# Substitutions in a minibinder for ribosomal protein bL21

The target is large ribosomal subunit protein bL21 from Bacillus cereus: MYAIIETGGKQIKVEAGQAIYIEKLDVEAGETVTFDKVLFVGGENVKVGSPVVEGATVTAKVEKQGRAKKIIVFKYKAKKNNRKKQGHRQPYTKLVVEAINA

The starting binder has 76 residues: GPLSIAFLRRRIRHAYRIQENFRKQDREIIREPAKGGDEEDEEFLVVQLKENKEFIEEISVVIMRLKRELAEALRQ

Modelled complex:
């Protein structure tokens, strides 16, 4: 079973036990976060949101705050004016998905 | 019935929206080699791209199923 959630303006596919990297949340390591914008539940019993799957949630435990080069670091086509490094590091929150409640 | 048709149409529309948003996210991902970088971040981005593609394919199957249900509802 998996879910599609929306957080930080992005859609993310999640499964229980999976580590995920999302736009930074103002949370501390060890906190439990509940995502209530569940757009889709996949697997054996598929549920499509209208726009959300009513009553569905995803819980995850915050593992750390970190910084990456960029959440969107790659393009399929290289641009010539992108010769200097994309040096901006995107803040992110790493979580481990605990449960999909659907 | 008319309510069943409306619900199927709405779900199909939202399924297409979910799929298109993933395609849009994939098109905006820029790939450049990281230098002296954090390899965890590189693996995360590669995994994200793979999972998006797999989901885009899976939701196409769901959309086709919903369309078959809609066609059946329209015949009654």
């Amino acid at each position: 079973m998996y879910a599609i959630i929306e957080t930080g303006g992005k859609q993310i596919k999640v499964e229980a036990g999976q580590a995920i990297y999302i736009e930074k949340l103002d949370v501390e390591a060890g906190e439990t976060v509940t995502f209530d914008k569940v757009l889709f539940v996949g697997g054996e019993n598929v549920k499509v949101g209208s726009p959300v799957v009513e009553g569905a949630t995803v819980t995850a435990k915050v593992e750390k705050q970190g910084r990456a080069k960029k959440i969107i670091v790659f393009k399929y086509k290289a641009k010539k004016n992108n010769r200097k490094k994309q040096g901006h590091r995107q803040p992110y929150t790493k979580l481990v998905v605990e449960a999909i409640n659907a | 019935g008319p309510l069943s048709i409306a619900f199927l149409r709405r779900r199909i529309r939202h399924a297409y929206r979910i799929q298109e948003n993933f395609r849009k996210q994939d098109r905006e991902i820029i790939r450049e080699p990281a230098k002296g970088g954090d390899e965890e971040d590189e693996e995360f981005l590669v995994v994200q791209l793979k999972e998006n593609k797999e989901f885009i394919e899976e939701i196409s199957v769901v959309i086709m199923r919903l369309k078959r249900e809609l066609a059946e509802a329209l015949r009654q």

The binder lays two helices against the target's strands and loops. The strands offer nonpolar surface at Tyr2, Ile4, Leu39 and Phe40, along with the polar Lys10, Gln11 and Lys13. One target loop runs through Val46 to Pro51, and another, from about Lys69 onward, mixes lysines with hydrophobic residues. Every structure and binding effect described here is a computational prediction, not a measurement. Each round compares a variant with the incumbent, the best design so far.

Round 1. F22Y adds a hydroxyl to Phe22 of the binder's first helix, which rests against target Ile4, Gln11 and Ile12. The variant's affinity is estimated to be far lower than that of the starting design, which remains the incumbent. No reliable model of the complex emerges. A plausible reason is that the hydroxyl finds neither room nor a hydrogen-bonding partner on this partly nonpolar patch.

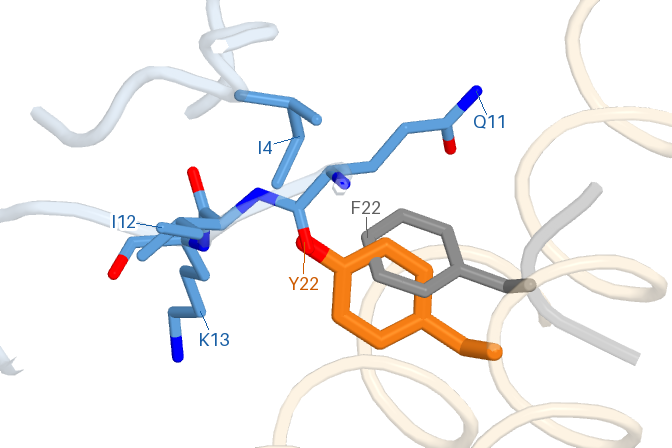
F22Y is shown with the old side chain in gray, the new one in orange, and target Ile4, Gln11, Ile12 and Lys13 in blue. Only one of the repeated predictions is pictured each time, with dashes for its possible hydrogen bonds; the text goes by what most predictions agree on, which may be fewer bonds.

Round 2. I18P and E32G both alter helix 1. Ile18 touches target Leu39 and hydrogen-bonds through its backbone to target Gln11, while Glu32 only grazes target Val73 and Gln86. Once both substitutions are in the sequence, predicted affinity is far lower, and they are dropped. The binder cannot be placed with confidence. Proline and glycine both tend to destabilize helices, so either could be responsible.

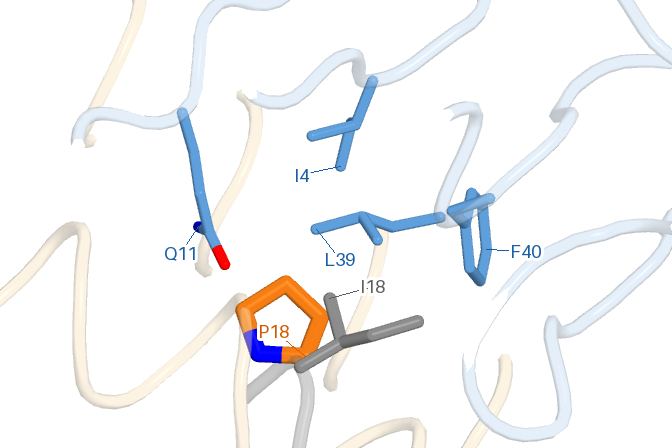
I18P is shown with target Ile4, Gln11, Leu39 and Phe40.

Round 3. I18Y replaces the isoleucine next to target Leu39, and K35M replaces a helix 1 lysine that has no lasting target contact. The binder with this pair is predicted to underperform the incumbent severely and is set aside. Its position on the target is uncertain. Crowding by the tyrosine ring is a reasonable guess, although the two substitutions are not separated.

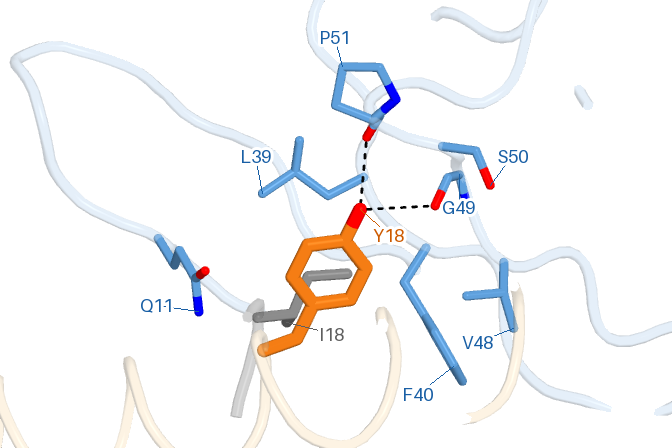
I18Y appears among target residues including Gln11, Leu39, Phe40 and Pro51.

Round 4. I29M changes a helix 1 residue that brushes target Ile72 and Phe74, and F44I changes a helix 2 residue lying against target Tyr21. The variant's affinity is estimated to be higher than the incumbent's, and both substitutions are carried forward. The binder shifts and loses the backbone hydrogen bond from its Ile18. Met29 lightly touches target Lys70 and Phe74, and Ile44 still meets Tyr21, so the contacts offer no obvious explanation.

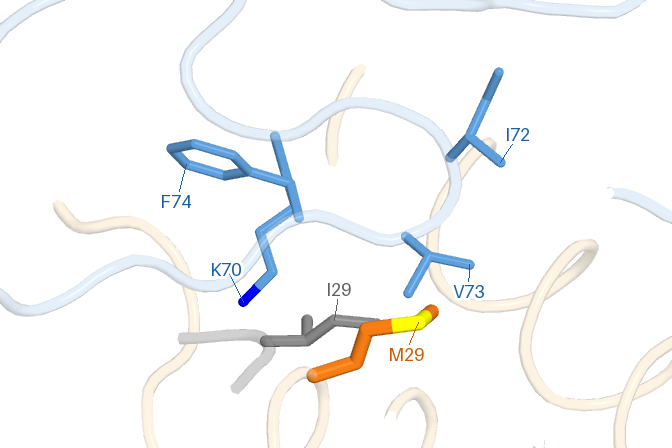
I29M is drawn with target Lys70, Ile72, Val73 and Phe74.

Round 5. I44F returns phenylalanine to the position where Ile44 meets target Tyr21, leaving Met29 in place. With the ring restored, affinity is expected to be lower, so Ile44 stays. Phe44 also contacts Tyr21, and the binder moves to regain the Ile18 hydrogen bond. This comparison isolates a benefit of isoleucine, whose smaller size may let the helices settle more favorably.

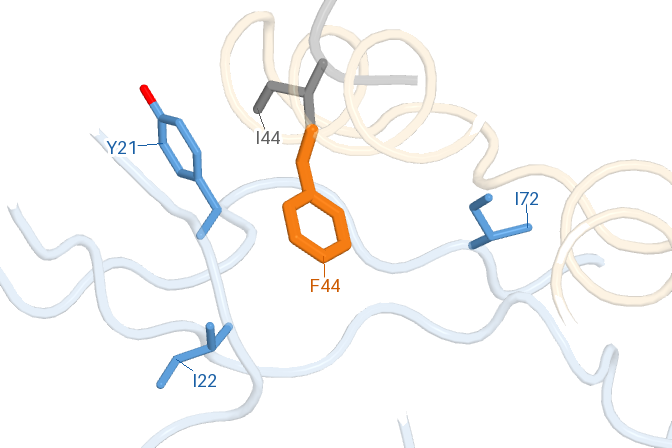
I44F is shown beside target Tyr21, Ile22 and Ile72.

Round 6. I18V removes one carbon from the side chain that contacts target Leu39. The binder with I18V underperforms the incumbent in the prediction and is not kept. Val18 still reaches Leu39, and its backbone gains the hydrogen bond to target Gln11. That bond is evidently no guarantee of improvement, and isoleucine probably fills the nonpolar space more completely.

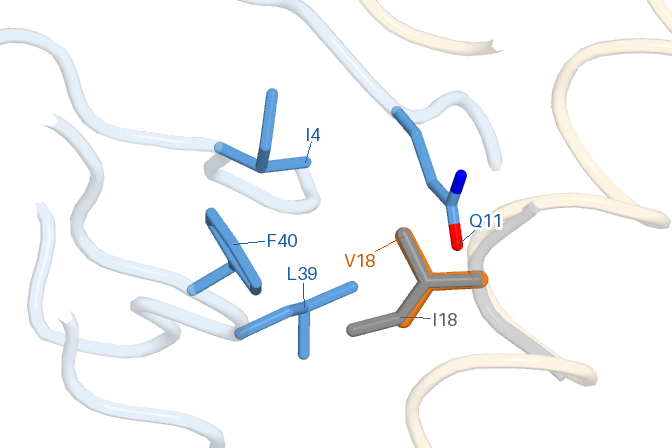
I18V appears with target Ile4, Gln11, Leu39 and Phe40.

Round 7. I18Y enlarges the residue against target Leu39, while F22I shrinks the one against target Ile4, Gln11 and Ile12. The variant's estimated affinity is far below the incumbent's, and the pair is discarded. No dependable bound structure results. Moving the aromatic ring by one helical turn seems not to preserve the fit, in keeping with the earlier variants at both positions.

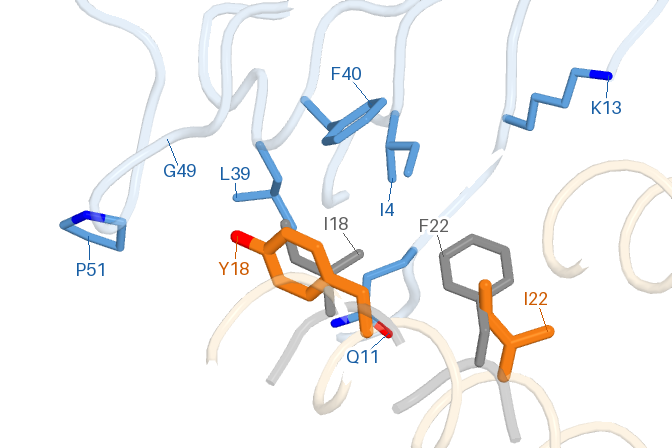
I18Y and F22I are drawn with target residues including Ile4, Gln11, Leu39 and Phe40.

Round 8. R11K alters a helix 1 arginine that leans on target Val48, and E40Y alters a helix 2 glutamate that now only skims target Tyr21. Once both are present, computed affinity is essentially unchanged, and the incumbent stands. In the shifted complex, Lys11 grazes target Val48, Gly49 and Ser50, while Tyr40 has no consistent partner. Neither original side chain appears critical, unless their effects cancel.

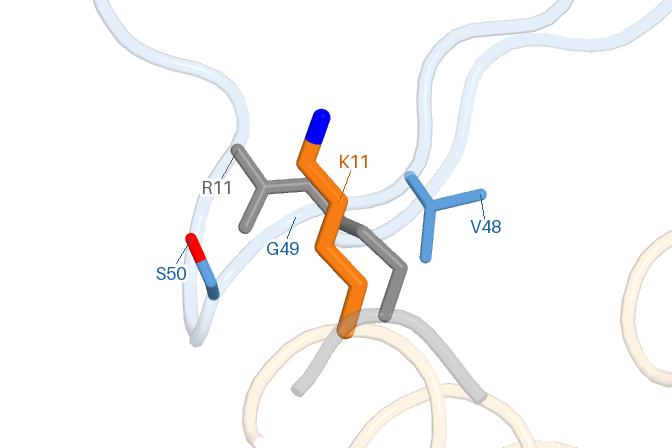
R11K is shown beside target Val48, Gly49 and Ser50.

Round 9. E32M and K35R lie near the end of helix 1, where Glu32 makes a backbone hydrogen bond to target Lys70 and Lys35 just reaches target Lys69. The binder with both is predicted to underperform the incumbent, so neither is retained. The binder shifts and recovers the Ile18 hydrogen bond, but Met32 loses contact and Arg35 only brushes target Lys69 and Ile71. Removing a negative charge near this lysine-rich loop may be the cost.

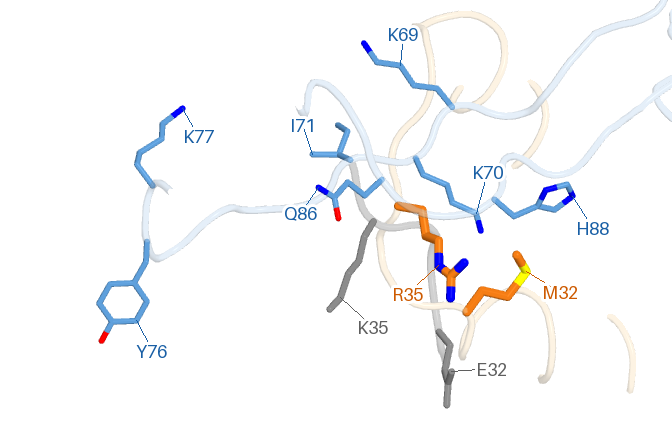
K35R and E32M appear with target residues including Lys69, Lys70 and Ile71.

Round 10. F55L replaces a helix 2 ring that sits against target Tyr2, Ile4 and Phe40. The variant's affinity is estimated to exceed the incumbent's, and it becomes the new incumbent. Leu55 contacts target Tyr2 and Lys13. As the binder repositions, its Glu51 packs against Lys13 and forms a salt bridge with it, and the Ile18 backbone bond returns. The smaller hydrophobic side chain probably permits this arrangement, so part of the gain may arise at neighboring residues.

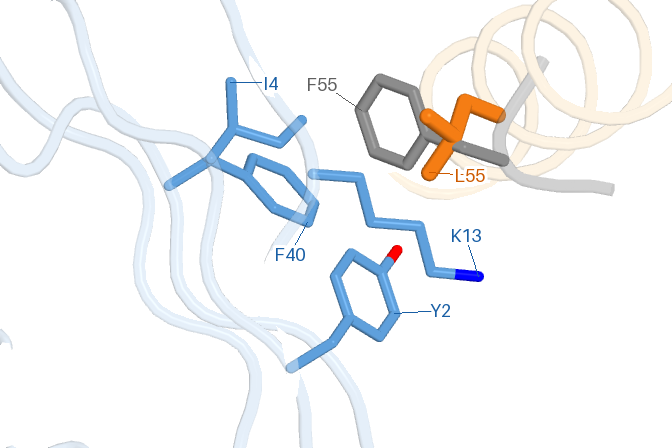
F55L is drawn with target Tyr2, Ile4, Lys13 and Phe40.

Round 11. R10T and F22T put two threonines into helix 1, where Arg10 has slight contact with target Ser50 and Phe22 covers target Ile4 and Gln11. With these in the sequence, predicted affinity is far lower, and the incumbent remains. Thr10 still grazes Ser50, while Thr22 hydrogen-bonds to Gln11 but leaves Ile4. The displaced binder gains contacts elsewhere but loses the salt bridge from Glu51 to target Lys13. Loss of the ring's packing is the likelier cause.

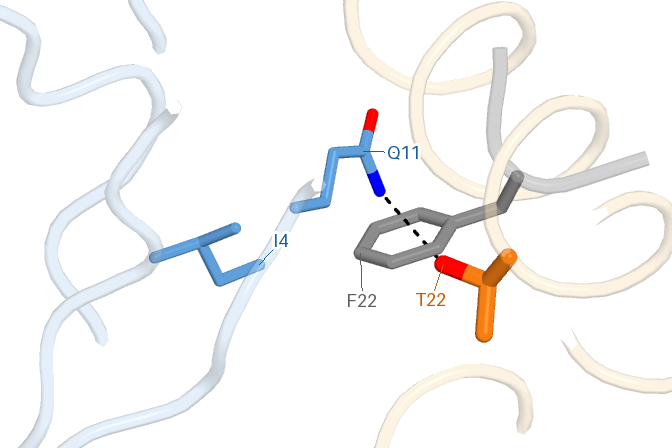
F22T is shown with target Ile4 and Gln11.

Round 12. E32W removes a glutamate now salt-bridged to target Lys70, and L55K replaces the leucine against target Tyr2 and Lys13. The binder with this pair is modelled as falling far short of the incumbent and is dropped. In the altered complex, Trp32 lies against target Ala68, Ile71 and Tyr92. Lys55 keeps the leucine's partners but brings a positive charge close to Lys13, which separates from binder Glu51. Repulsion and lost salt bridges could both contribute.

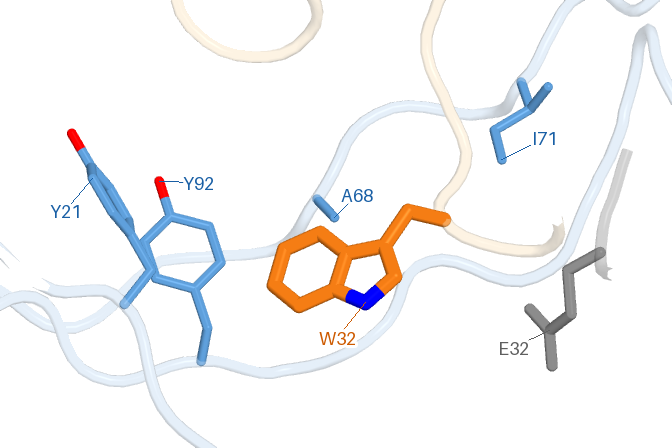
E32W is shown with target Tyr21, Ala68, Ile71 and Tyr92, the old binder overlaid on the new pose.

Round 13. D38E lengthens an aspartate in the binder's loop that pairs with target Lys79, and Q48M replaces a helix 2 glutamine with no stable partner. The variant's affinity is estimated to be close to that of the incumbent, which is kept. The binder shifts, with Glu38 pairing with target Lys69 and Met48 touching target Ile71. The salt bridge from Glu51 to target Lys13 disappears, so gains and losses may balance.

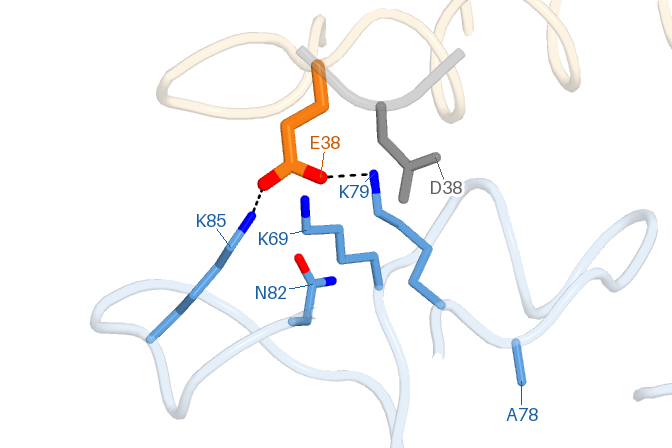
D38E appears with target residues including Lys69, Lys79 and Lys85.

Round 14. R11K changes the arginine against target Val48, and F22S removes the ring from target Ile4 and Gln11. Once both are introduced, affinity is expected to be far lower, and neither is kept. Lys11 maintains the Val48 contact, whereas Ser22 offers only a hydrogen bond to Gln11. The binder moves, gaining contacts elsewhere while Glu51 and Leu55 leave target Lys13. Because R11K seems tolerated in round 8, suspicion falls mainly on F22S.

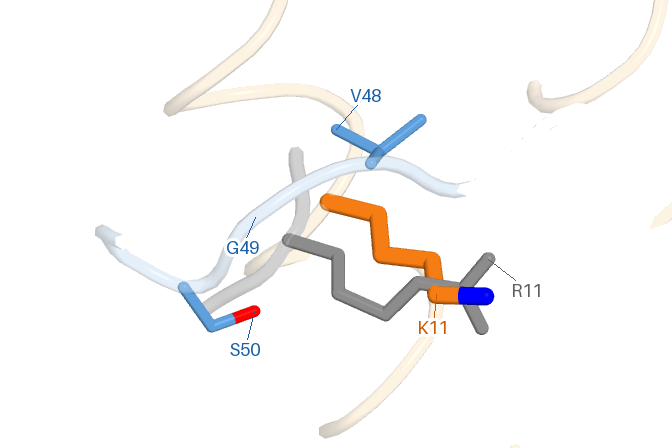
R11K is drawn with target Val48, Gly49 and Ser50.

Round 15. L55R and E58P alter helix 2, where Leu55 touches target Tyr2 and Lys13 and Glu58 hydrogen-bonds to that same tyrosine. The binder with both is predicted to underperform the incumbent and is set aside. Arg55 retains only Lys13, Pro58 scarcely reaches Tyr2, and the shifted binder loses the Glu51 salt bridge despite new packing at Ile18 and Ile44. Either positive charge near Lys13 or a proline-distorted helix could explain the decline.

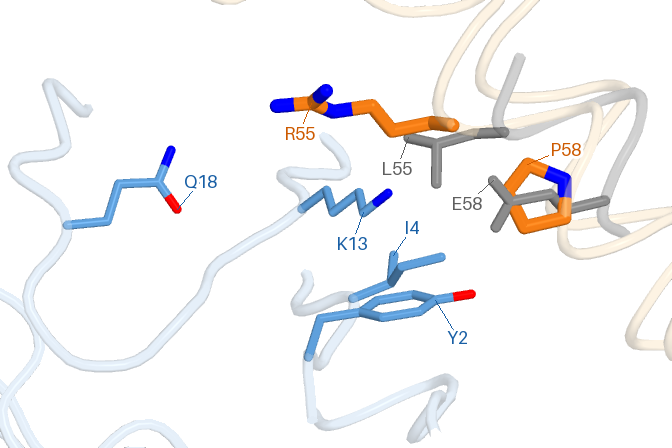
L55R and E58P are shown with target Tyr2, Ile4, Lys13 and Gln18.

Round 16. L66Y enlarges a helix 2 leucine in marginal contact with target Val48. The variant's estimated affinity is about the same as the incumbent's, so Leu66 stays. Tyr66 rests more fully on Val48, and binder His14 gains a contact with target Gly49. Extra packing at this edge of the site appears to be worth little.

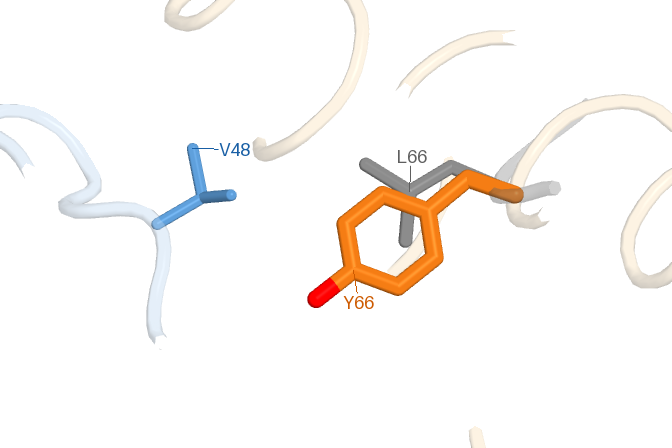
L66Y appears beside target Val48.

Round 17. R65V replaces a helix 2 arginine that only skims target Val46. With valine in the sequence, computed affinity is practically unchanged, and the incumbent is retained. Val65 makes no persistent target contact, which suggests that the arginine's light touch contributes little.

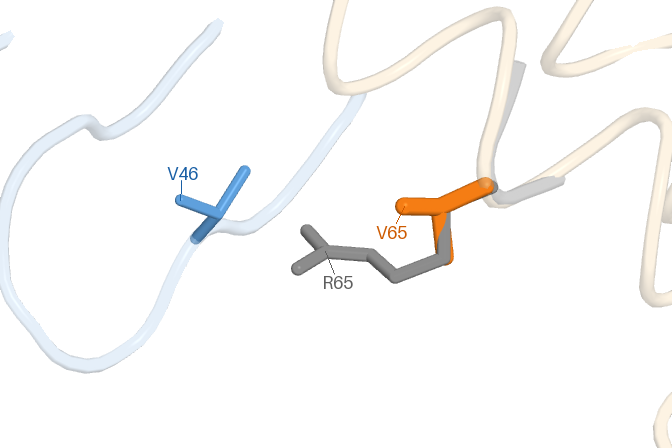
R65V is drawn with target Val46.

Round 18. F7E and P33V change residues toward opposite ends of helix 1, neither in regular contact with the target. The binder with both is predicted to outbind the incumbent and replaces it. Glu7 hydrogen-bonds to target Ser50, Val33 packs against target Ile72, and binder Asp41 gains a salt bridge to target Lys69. The new contacts may help, as may relief of proline's backbone constraint, but the credit cannot be divided between the substitutions.

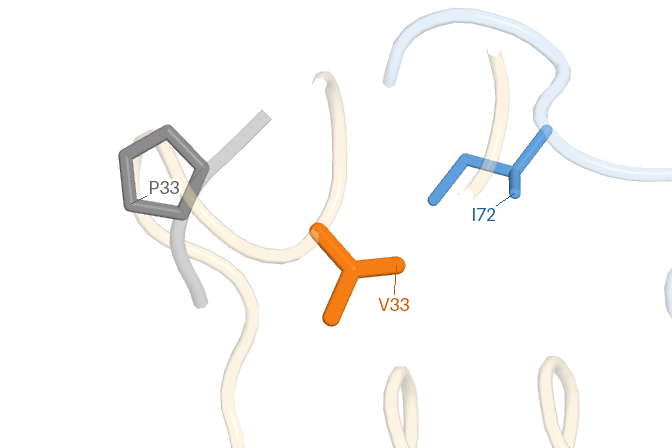
P33V is shown with target Ile72, the old binder overlaid on the new pose.

The best design overall carries F7E, I29M, P33V, F44I and F55L: GPLSIAELRRRIRHAYRIQENFRKQDREMIREVAKGGDEEDEEILVVQLKENKELIEEISVVIMRLKRELAEALRQ

Its predicted binding is far better than that of the starting design, and its interface is modelled with confidence.

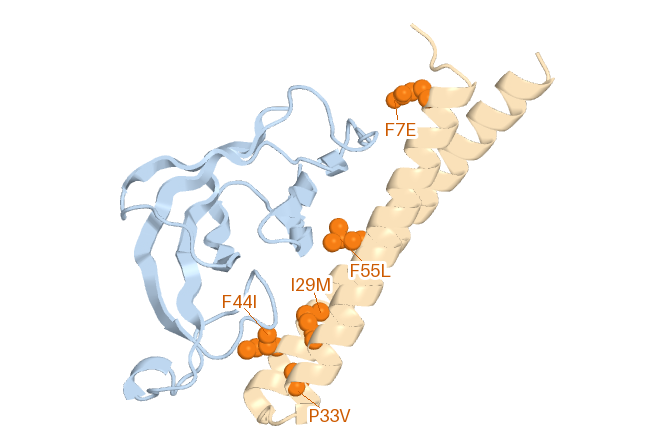
The whole final complex is shown with the target in pale blue, the binder in pale orange, and side chains that differ from the start as orange spheres.

For this target, the predictions favor closely fitted hydrophobic side chains over the strands. The binder's Phe22 covers target Ile4 and Gln11, and its Ile18 meets target Leu39 and Phe40. Every variant at either position fares worse, even with substitutions as conservative as F22Y and I18V. At binder position 55, leucine is preferred to phenylalanine and lies against target Tyr2 and Lys13. Isoleucine is likewise preferred at position 44, which in the final model contacts target Val73 and Tyr76. Binder Ile59 and Val62 pack against target Phe40, though neither is varied, and binder Met29 and Val33 meet target Ile72.

Around this packing, the favored design supplies polar partners. Its Asn21 and Gln25 hydrogen-bond to target Gln11, Glu58 to target Tyr2, and Glu7 to target Ser50. Its acidic Glu28, Asp41 and Glu51 pair with target Lys10, Lys69 and Lys75, respectively. The predictions argue against changing the size or polarity of binder residues 18 and 22. Less firmly, because the evidence comes from paired substitutions, they also discourage positive charge at 55, loss of the glutamate at 32, and proline within the contacting helices.